The binder covers a patch of an archaeal putative 3-methyladenine DNA glycosylase where exposed tyrosines and aliphatic side chains lie beside a glycine-bearing loop and the tip of a helix, with charged residues around the rim.

Target: MTELKRLNREFFTKDTKNVARELLGNYLVRETEKGHMIGKILEVEAYLGPDDKASHSYNYRKTERTKVMYMKPGALYIYLIYGLYYCLNVITEPEQMPCAVLIRQLFPIDGIELMIANRNAKIGKNFKNLVDGPGKLCIALDITKDKFNGKDSCSSKSKLYFAQGEKIPKERILFNKRIGVDYAEEDKDRLLRFTIKNEIA

Starting design, a 72-residue minibinder: SLINPENIALMRAQMEEMKKEHKDFKPLTKEGLFKHFKEELDDAGPDFYEGPEEYNQLLAIASKTIDEVFAQ

Predicted complex (target, then binder):
């Protein structure tokens, strides 16, 4: 197995928009006793914290749910939306600045049979429906709030972390509005969803 | 199936939280909250629920829950 280079805390300490764009092409790695699962990150959304009406931490909102967002950059923030599915976020910028990047879509790189088993759903051609959505990737990689919320992805002991993958030239990055943020008034129109050109399902 | 007491309680709790969190600027309306729920359900995709009947049941449960949250 090729050794993966973990992304360090310095990577996540940077400006959230830059972290989001730079995460594209890098790997999300989940290690289990049954083996590892690796996905290449194809779609992310940036949430700019106090100045972003779409962010859970807008205006420095701090609740039991959002207190994780104030942790060190590289911390994992996982929540279950409306009882429907988990959303995986990584915390960015210096500690006490509650910004985050949501991981929305992967492409499977390794551990695909385990991902398929975890999904327990019909998987289409080119792995359609496997990890091509925020809830799907959490099911496939066995990611839940109970297992990982508040955990430090930069820890050498982490079983859920980010690793160096493919560097994506900025010309291949598409900018779009975030999904499901109409309640955020003017902030709904900010172009804070990033994808890799011609790799989105 | 997503329709079970635990998930419905989590749905309600988040709808209450959303209503409370948005009082600092333009208050969230019943329509806005329902639209948000539906967008999240649609974004999850059909594999998260057991067919169109469960989809419609989820929307009905969400609508009823929103009415109750706003009646408080």
């Amino acid at each position: 197995m090729t050794e993966l280079k973990r992304l360090n805390r310095e990577f996540f300490t940077k400006d959230t928009k830059n972290v989001a764009r730079e995460l594209l092409g890098n790997y999300l790695v989940r290690e289990t006793e049954k083996g590892h699962m690796i996905g290449k990150i194809l779609e992310v959304e940036a949430y700019l914290g106090p100045d972003d009406k779409a962010s859970h931490s807008y205006n420095y909102r701090k609740t039991e749910r959002t207190k994780v967002m104030y942790m060190k950059p590289g911390a994992l923030y996982i929540y279950l939306i409306y009882g429907l599915y988990y959303c995986l976020n990584v915390i960015t910028e210096p500690e006490q600045m509650p910004c985050a990047v949501l991981i929305r879509q992967l492409f499977p790189i390794d551990g695909i049979e385990l991902m398929i088993a975890n999904r327990n759903a019909k998987i289409g051609k080119n792995f359609k429906n496997l990890v091509d959505g925020p809830g799907k990737l959490c099911i496939a990689l066995d990611i839940t709030k109970d297992k990982f919320n508040g955990k430090d992805s930069c820890s050498s002991k982490s079983k859920l972390y980010f690793a160096q993958g493919e560097k994506i030239p900025k010309e291949r990055i598409l900018f779009n509005k975030r999904i499901g943020v109409d309640y955020a008034e003017e902030d709904k129109d900010r172009l804070l969803r990033f994808t890799i050109k011609n790799e989105i399902a | 199936s997503l329709i079970n007491p635990e998930n419905i309680a989590l749905m309600r709790a988040q709808m209450e939280e959303m209503k409370k969190e948005h009082k600092d600027f333009k208050p969230l309306t019943k329509e806005g909250l329902f639209k948000h729920f539906k967008e999240e359900l649609d974004d999850a995709g059909p594999d998260f629920y057991e067919g169109p009947e469960e989809y419609n049941q989820l929307l009905a449960i969400a609508s009823k829950t929103i009415d109750e949250v706003f009646a408080q």

Every structure and binding outcome described here is computed rather than measured. The binder's first two helices lie across target I81, Y82, L84 and Y85 and reach the target loop running from I179 to E185. Each trial modifies the current lead, the best design so far.

## Trial 1: Y49E

Binder Y49 sits in a loop and makes no steady target contact. With Y49E, the binder is predicted to bind more readily, and it becomes the current lead. The glutamate makes no steady contact either, so the benefit is probably indirect. Binder L58 now meets target L84 and the backbone of binder E40 hydrogen-bonds to target Y85, while binder F48 leaves target Y85 and G135.

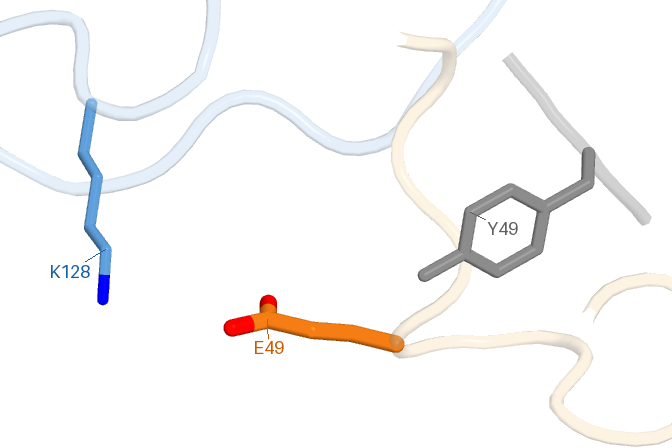
Y49E near target K128, with the old binder laid onto the new pose (old side chain gray, new one orange, target residues blue). Throughout, dashed lines are the polar contacts of just the one model drawn; the description keeps to bonds found in a majority of the models.

## Trial 2: A44L/L58K

Binder A44, in helix 2, rests against target Y85 and P134 and shares a backbone hydrogen bond with G135. Binder L58, in helix 3, touches target L84. The complex bearing A44L/L58K is predicted to be far looser, and the pair is dropped. No reliable pose emerges, so crowding at 44 and lost hydrophobic contact at 58 are only possibilities.

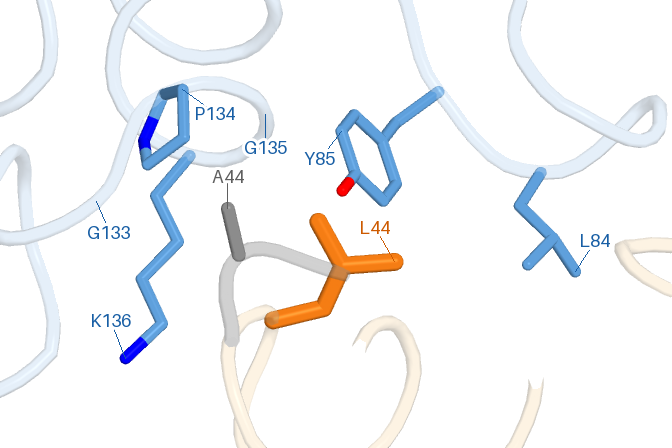
A44L laid onto the earlier design's pose, beside target L84, Y85, P134 and G135.

## Trial 3: H36D

Binder H36, in helix 2, lies against target Y82 and Y183 and hydrogen-bonds to Y82 and the G180 backbone. The H36D variant is expected to lose a great deal of affinity and is set aside. Aspartate bonds to the target backbone from V181 to Y183, but this apparently cannot offset leaving Y82 and approaching the negative D182.

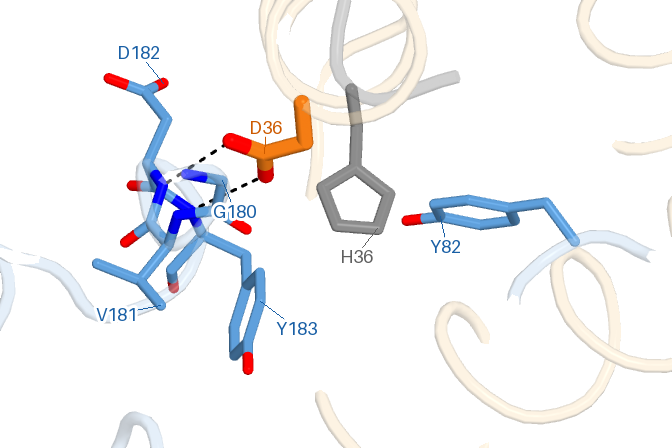
H36D with target Y82, G180, D182 and Y183.

## Trial 4: A44H

Histidine replaces binder A44, the small residue against target Y85 and P134. In the model, A44H renders the binder less sticky, so alanine stays. The ring touches both residues and hydrogen-bonds to the target G135 backbone, but the bond between the two backbones disappears. A bulky side chain probably holds the main chains apart.

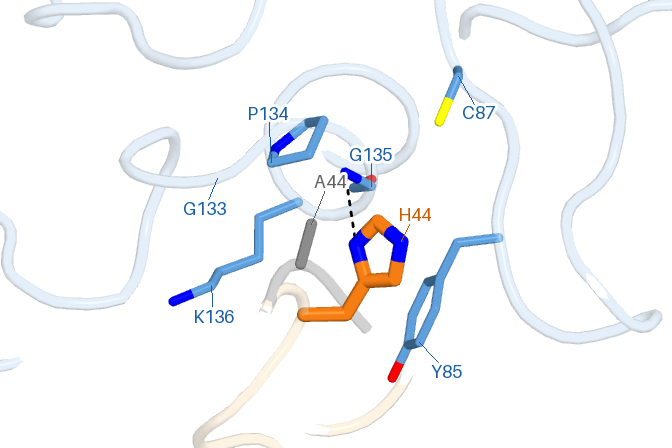
A44H with target Y85, P134 and G135.

## Trial 5: M15I/E17D

In helix 1, binder M15 touches target Y82, and binder E17 forms a salt bridge with target R65. Carrying M15I/E17D, the binder is predicted to bind about as before, and the current lead stands. Isoleucine keeps the tyrosine contact, while the shorter aspartate loses the salt bridge, which may therefore contribute little.

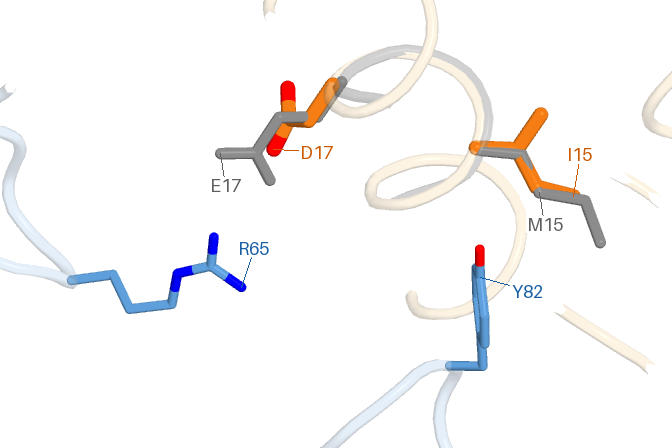
M15I/E17D with target R65 and Y82.

## Trial 6: E40M

Binder E40, in helix 2, lies on target I81 and Y82 and hydrogen-bonds to Y85 through both side chain and backbone. The modelled complex with E40M is tighter, and this variant becomes the current lead. Methionine gives up the side-chain bond, keeps the other contacts and adds target G180. It likely suits these largely nonpolar surroundings better than a carboxylate, which is costly to remove from water.

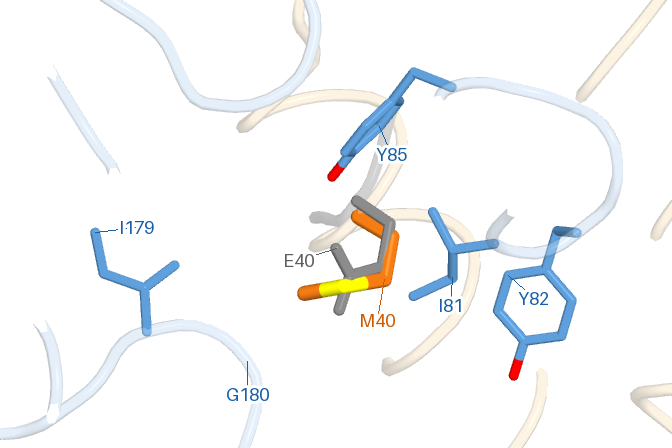
E40M with target I81, Y82, Y85 and G180.

## Trial 7: M18I/F37H

Binder M18, in helix 1, touches target Y183, while binder F37, in helix 2, covers target Y82 and L84. The M18I/F37H variant is predicted to lose affinity and is not kept. Both new side chains touch only target Y82, and binder L58 also leaves target L84. Thinner hydrophobic packing is a plausible cause, though neither substitution can be singled out.

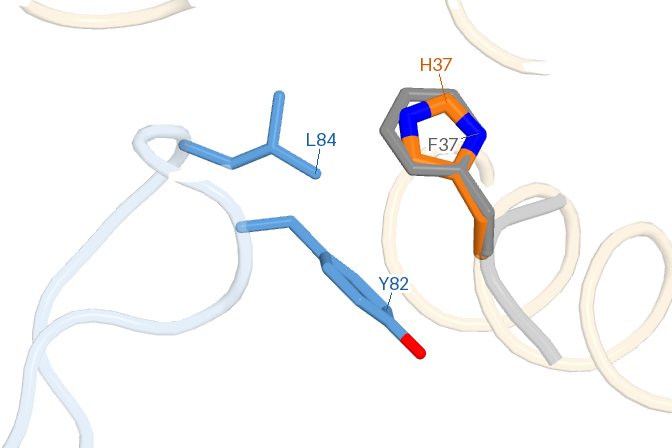
F37H with target Y82 and L84.

## Trial 8: G45L/D47E

In the loop after helix 2, binder G45 grazes target R119 and K136, and binder D47 forms a salt bridge with that arginine. G45L/D47E leaves the computed binding about the same and is not adopted. Leucine reaches target Y85 while glutamate loses the salt bridge, so gain and loss may cancel.

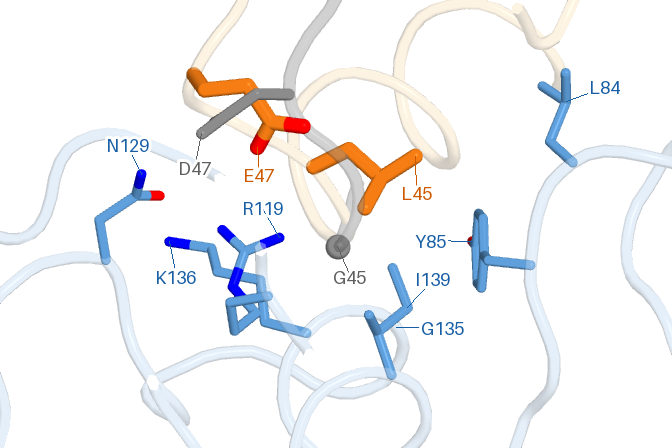
G45L/D47E with target Y85, R119, N129 and K136.

## Trial 9: Q14V/H36I

Binder Q14, in helix 1, touches target I81 and Y82 and hydrogen-bonds to the Y82 backbone. Binder H36 links target Y82 to G180 and Y183. With Q14V/H36I, the binder is predicted to bind far less readily, and the pair is discarded. Valine retains only target Y82, and isoleucine only Y183. Neither side chain can hydrogen-bond, which probably accounts for their joint cost.

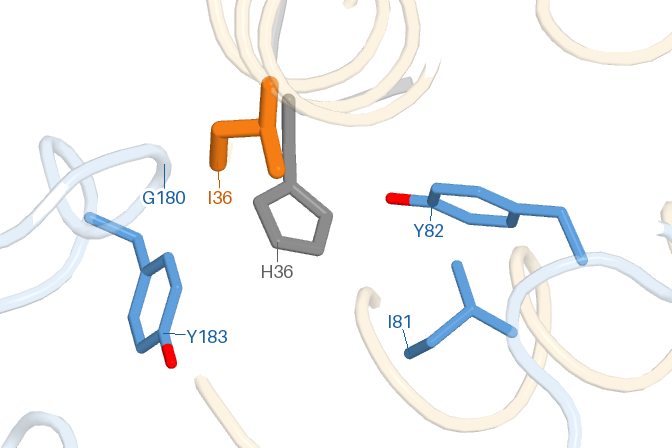
H36I with target I81, Y82, G180 and Y183.

## Trial 10: Q14I

Binder Q14, bonded to the target Y82 backbone, now changes alone. The complex bearing Q14I is expected to be looser, so glutamine stays. Isoleucine still touches target I81 and Y82, which points to the missing hydrogen bond as the cause.

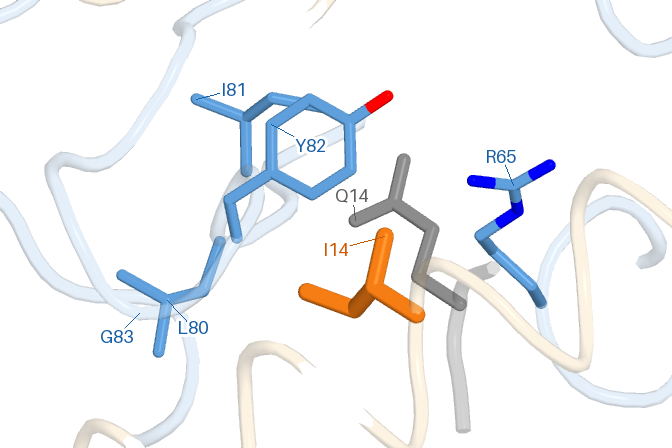
Q14I with target I81, Y82 and G83.

## Trial 11: A44S

Serine replaces binder A44, which in the current lead rests on target Y85. The A44S variant is predicted to keep roughly the same affinity and is not carried forward. Serine makes the same contact and is presumably small enough to fit.

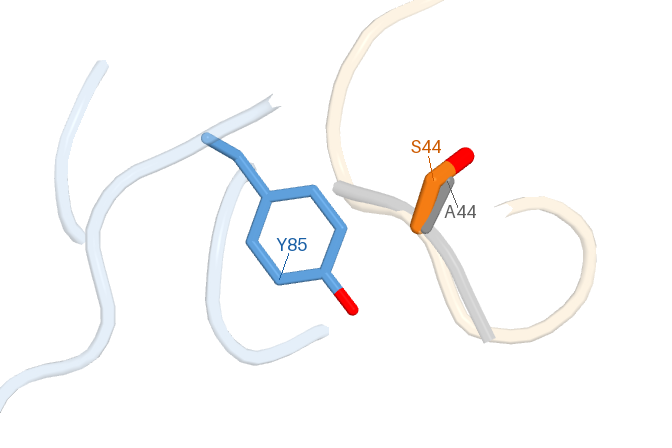
A44S with target Y85.

## Trial 12: H36D

Aspartate again replaces binder H36, the partner of target Y82, G180 and Y183, this time with binder M40 present. H36D renders the modelled binder much less sticky and is rejected. Once more aspartate leaves target Y82 for the loop beside D182, suggesting the same combination of lost contact and charge repulsion.

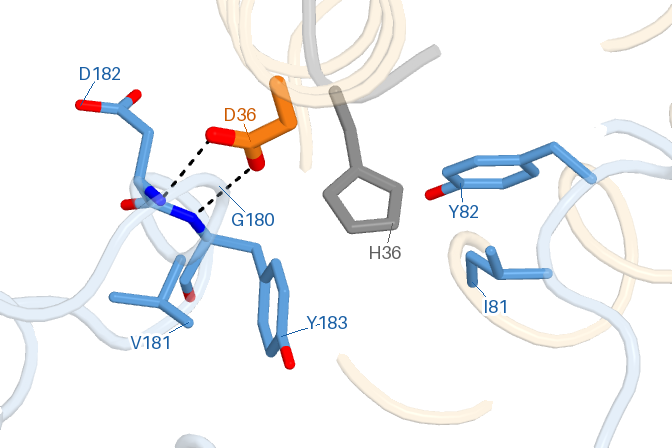
H36D with target Y82, G180, V181, D182 and Y183.

## Trial 13: E39T/A44G

Binder E39, in helix 2, touches target G180 close to the like-charged D182, and binder A44 lies on target Y85. With E39T/A44G, the binder is predicted to bind more readily and becomes the current lead. Threonine only brushes target I179 and G180, while glycine forms backbone hydrogen bonds with target G135 and K136. Relief of repulsion, a closer main-chain approach, or both could be responsible.

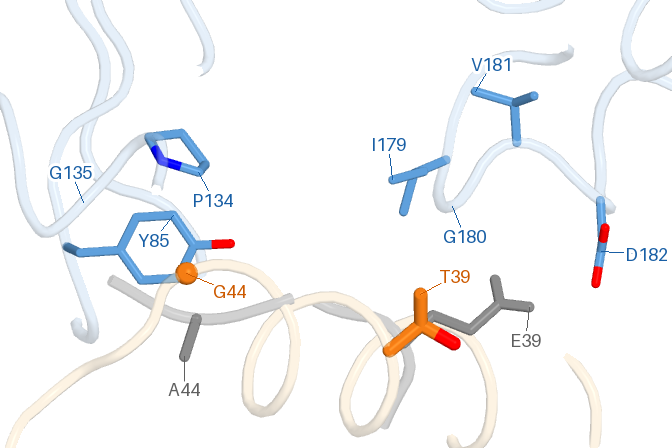
E39T/A44G with target Y85, G135, G180 and D182.

## Trial 14: A9K/H36D

Binder A9, in helix 1, has no lasting target contact, and binder H36 still engages target Y82, G180 and Y183. The predicted complex with A9K/H36D is about as tight as with the current lead, which is retained. This time aspartate keeps both packing and a hydrogen bond with target Y82 and avoids D182. That may explain the tolerance, but whether it arises from A9K or the inherited E39T/A44G is unresolved.

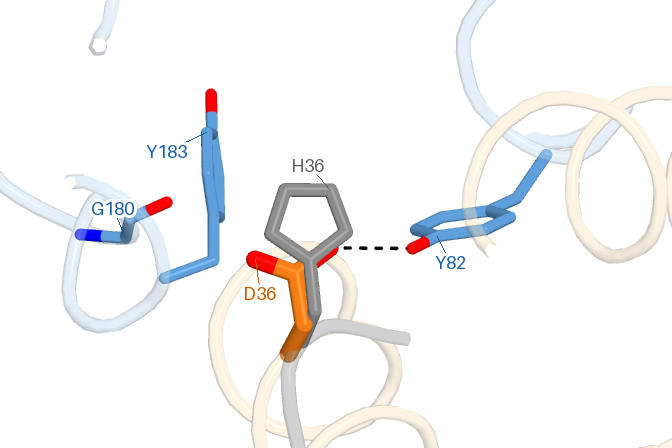
H36D with target Y82, G180 and Y183.

## Trial 15: P46L/F48I

In the loop after helix 2, binder P46 touches target Y85, while binder F48 has no steady partner. The P46L/F48I variant is expected to have similar affinity and is not kept. Leucine adds target K136, isoleucine stays free, and binder G44 loses its bond to target G135, perhaps an even trade.

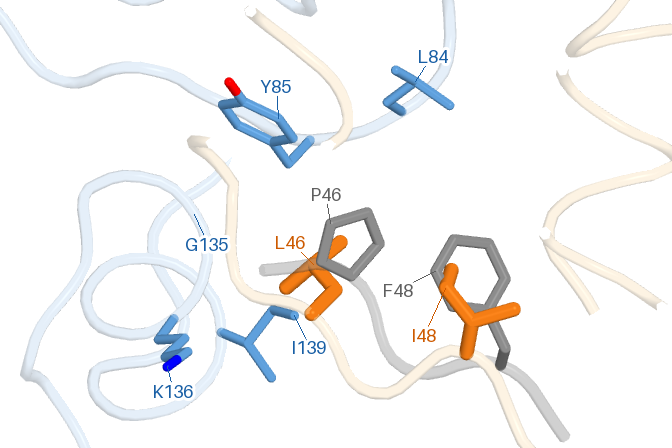
P46L/F48I with target Y85, G135 and K136.

## Trial 16: M40K

Binder M40 lies against target I81, Y82 and G180, with its backbone bonded to Y85. In the model, M40K makes the binder scarcely more or less sticky, and methionine stays. Lysine loses target Y82 but keeps the other contacts and hydrogen-bonds to the I179 backbone. Its long aliphatic stem probably stands in for methionine.

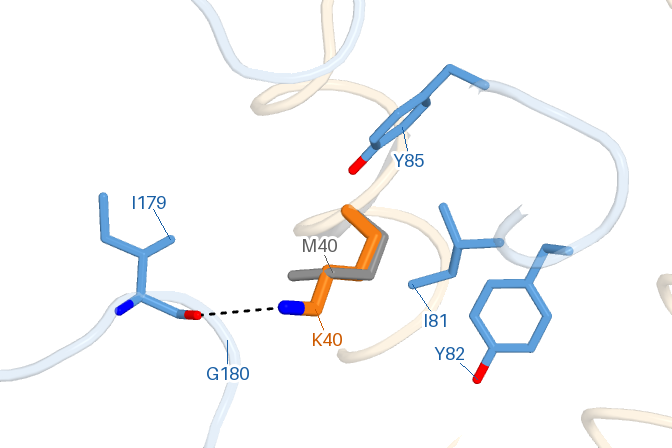
M40K with target I81, Y82, I179 and G180.

## The resulting design

The best design comes from trial 13 and carries E39T/E40M/A44G/Y49E. It is predicted to bind far better than the starting design, with a confidently modelled interface.

Final sequence: SLINPENIALMRAQMEEMKKEHKDFKPLTKEGLFKHFKTMLDDGGPDFEEGPEEYNQLLAIASKTIDEVFAQ

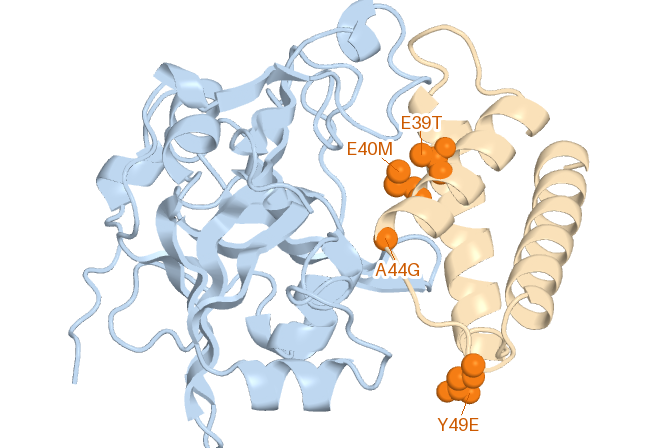
The whole final complex, with the target pale blue, the binder pale orange and side chains that differ from the start as orange spheres.

## What this target wants

The predictions favor a binder that surrounds target Y82 with both packing and hydrogen bonds. On the binder, glutamine at 14 bonds to the tyrosine's backbone, and histidine at 36 ties its side chain to the neighboring target loop. Hydrophobic binder residues M18, F37, L41 and L58 cover target Y82, Y183 and L84, although none was changed alone.

Binder position 40 favors a long side chain without negative charge, such as methionine or lysine. Position 44 favors a small residue, and the best design pairs glycine there with neutral threonine at 39. Glutamate at 49 appears to help indirectly, while the paired changes at 15 and 17 and within 45 to 48 make little difference.

The predictions disfavor bulk at binder position 44, purely aliphatic replacements for the hydrogen-bonding residues, thinner cover over target L84, and acidic side chains that settle beside target D182. Aspartate at 36 is very costly in two backgrounds and tolerated in another, so a substitution must be judged together with the sequence around it.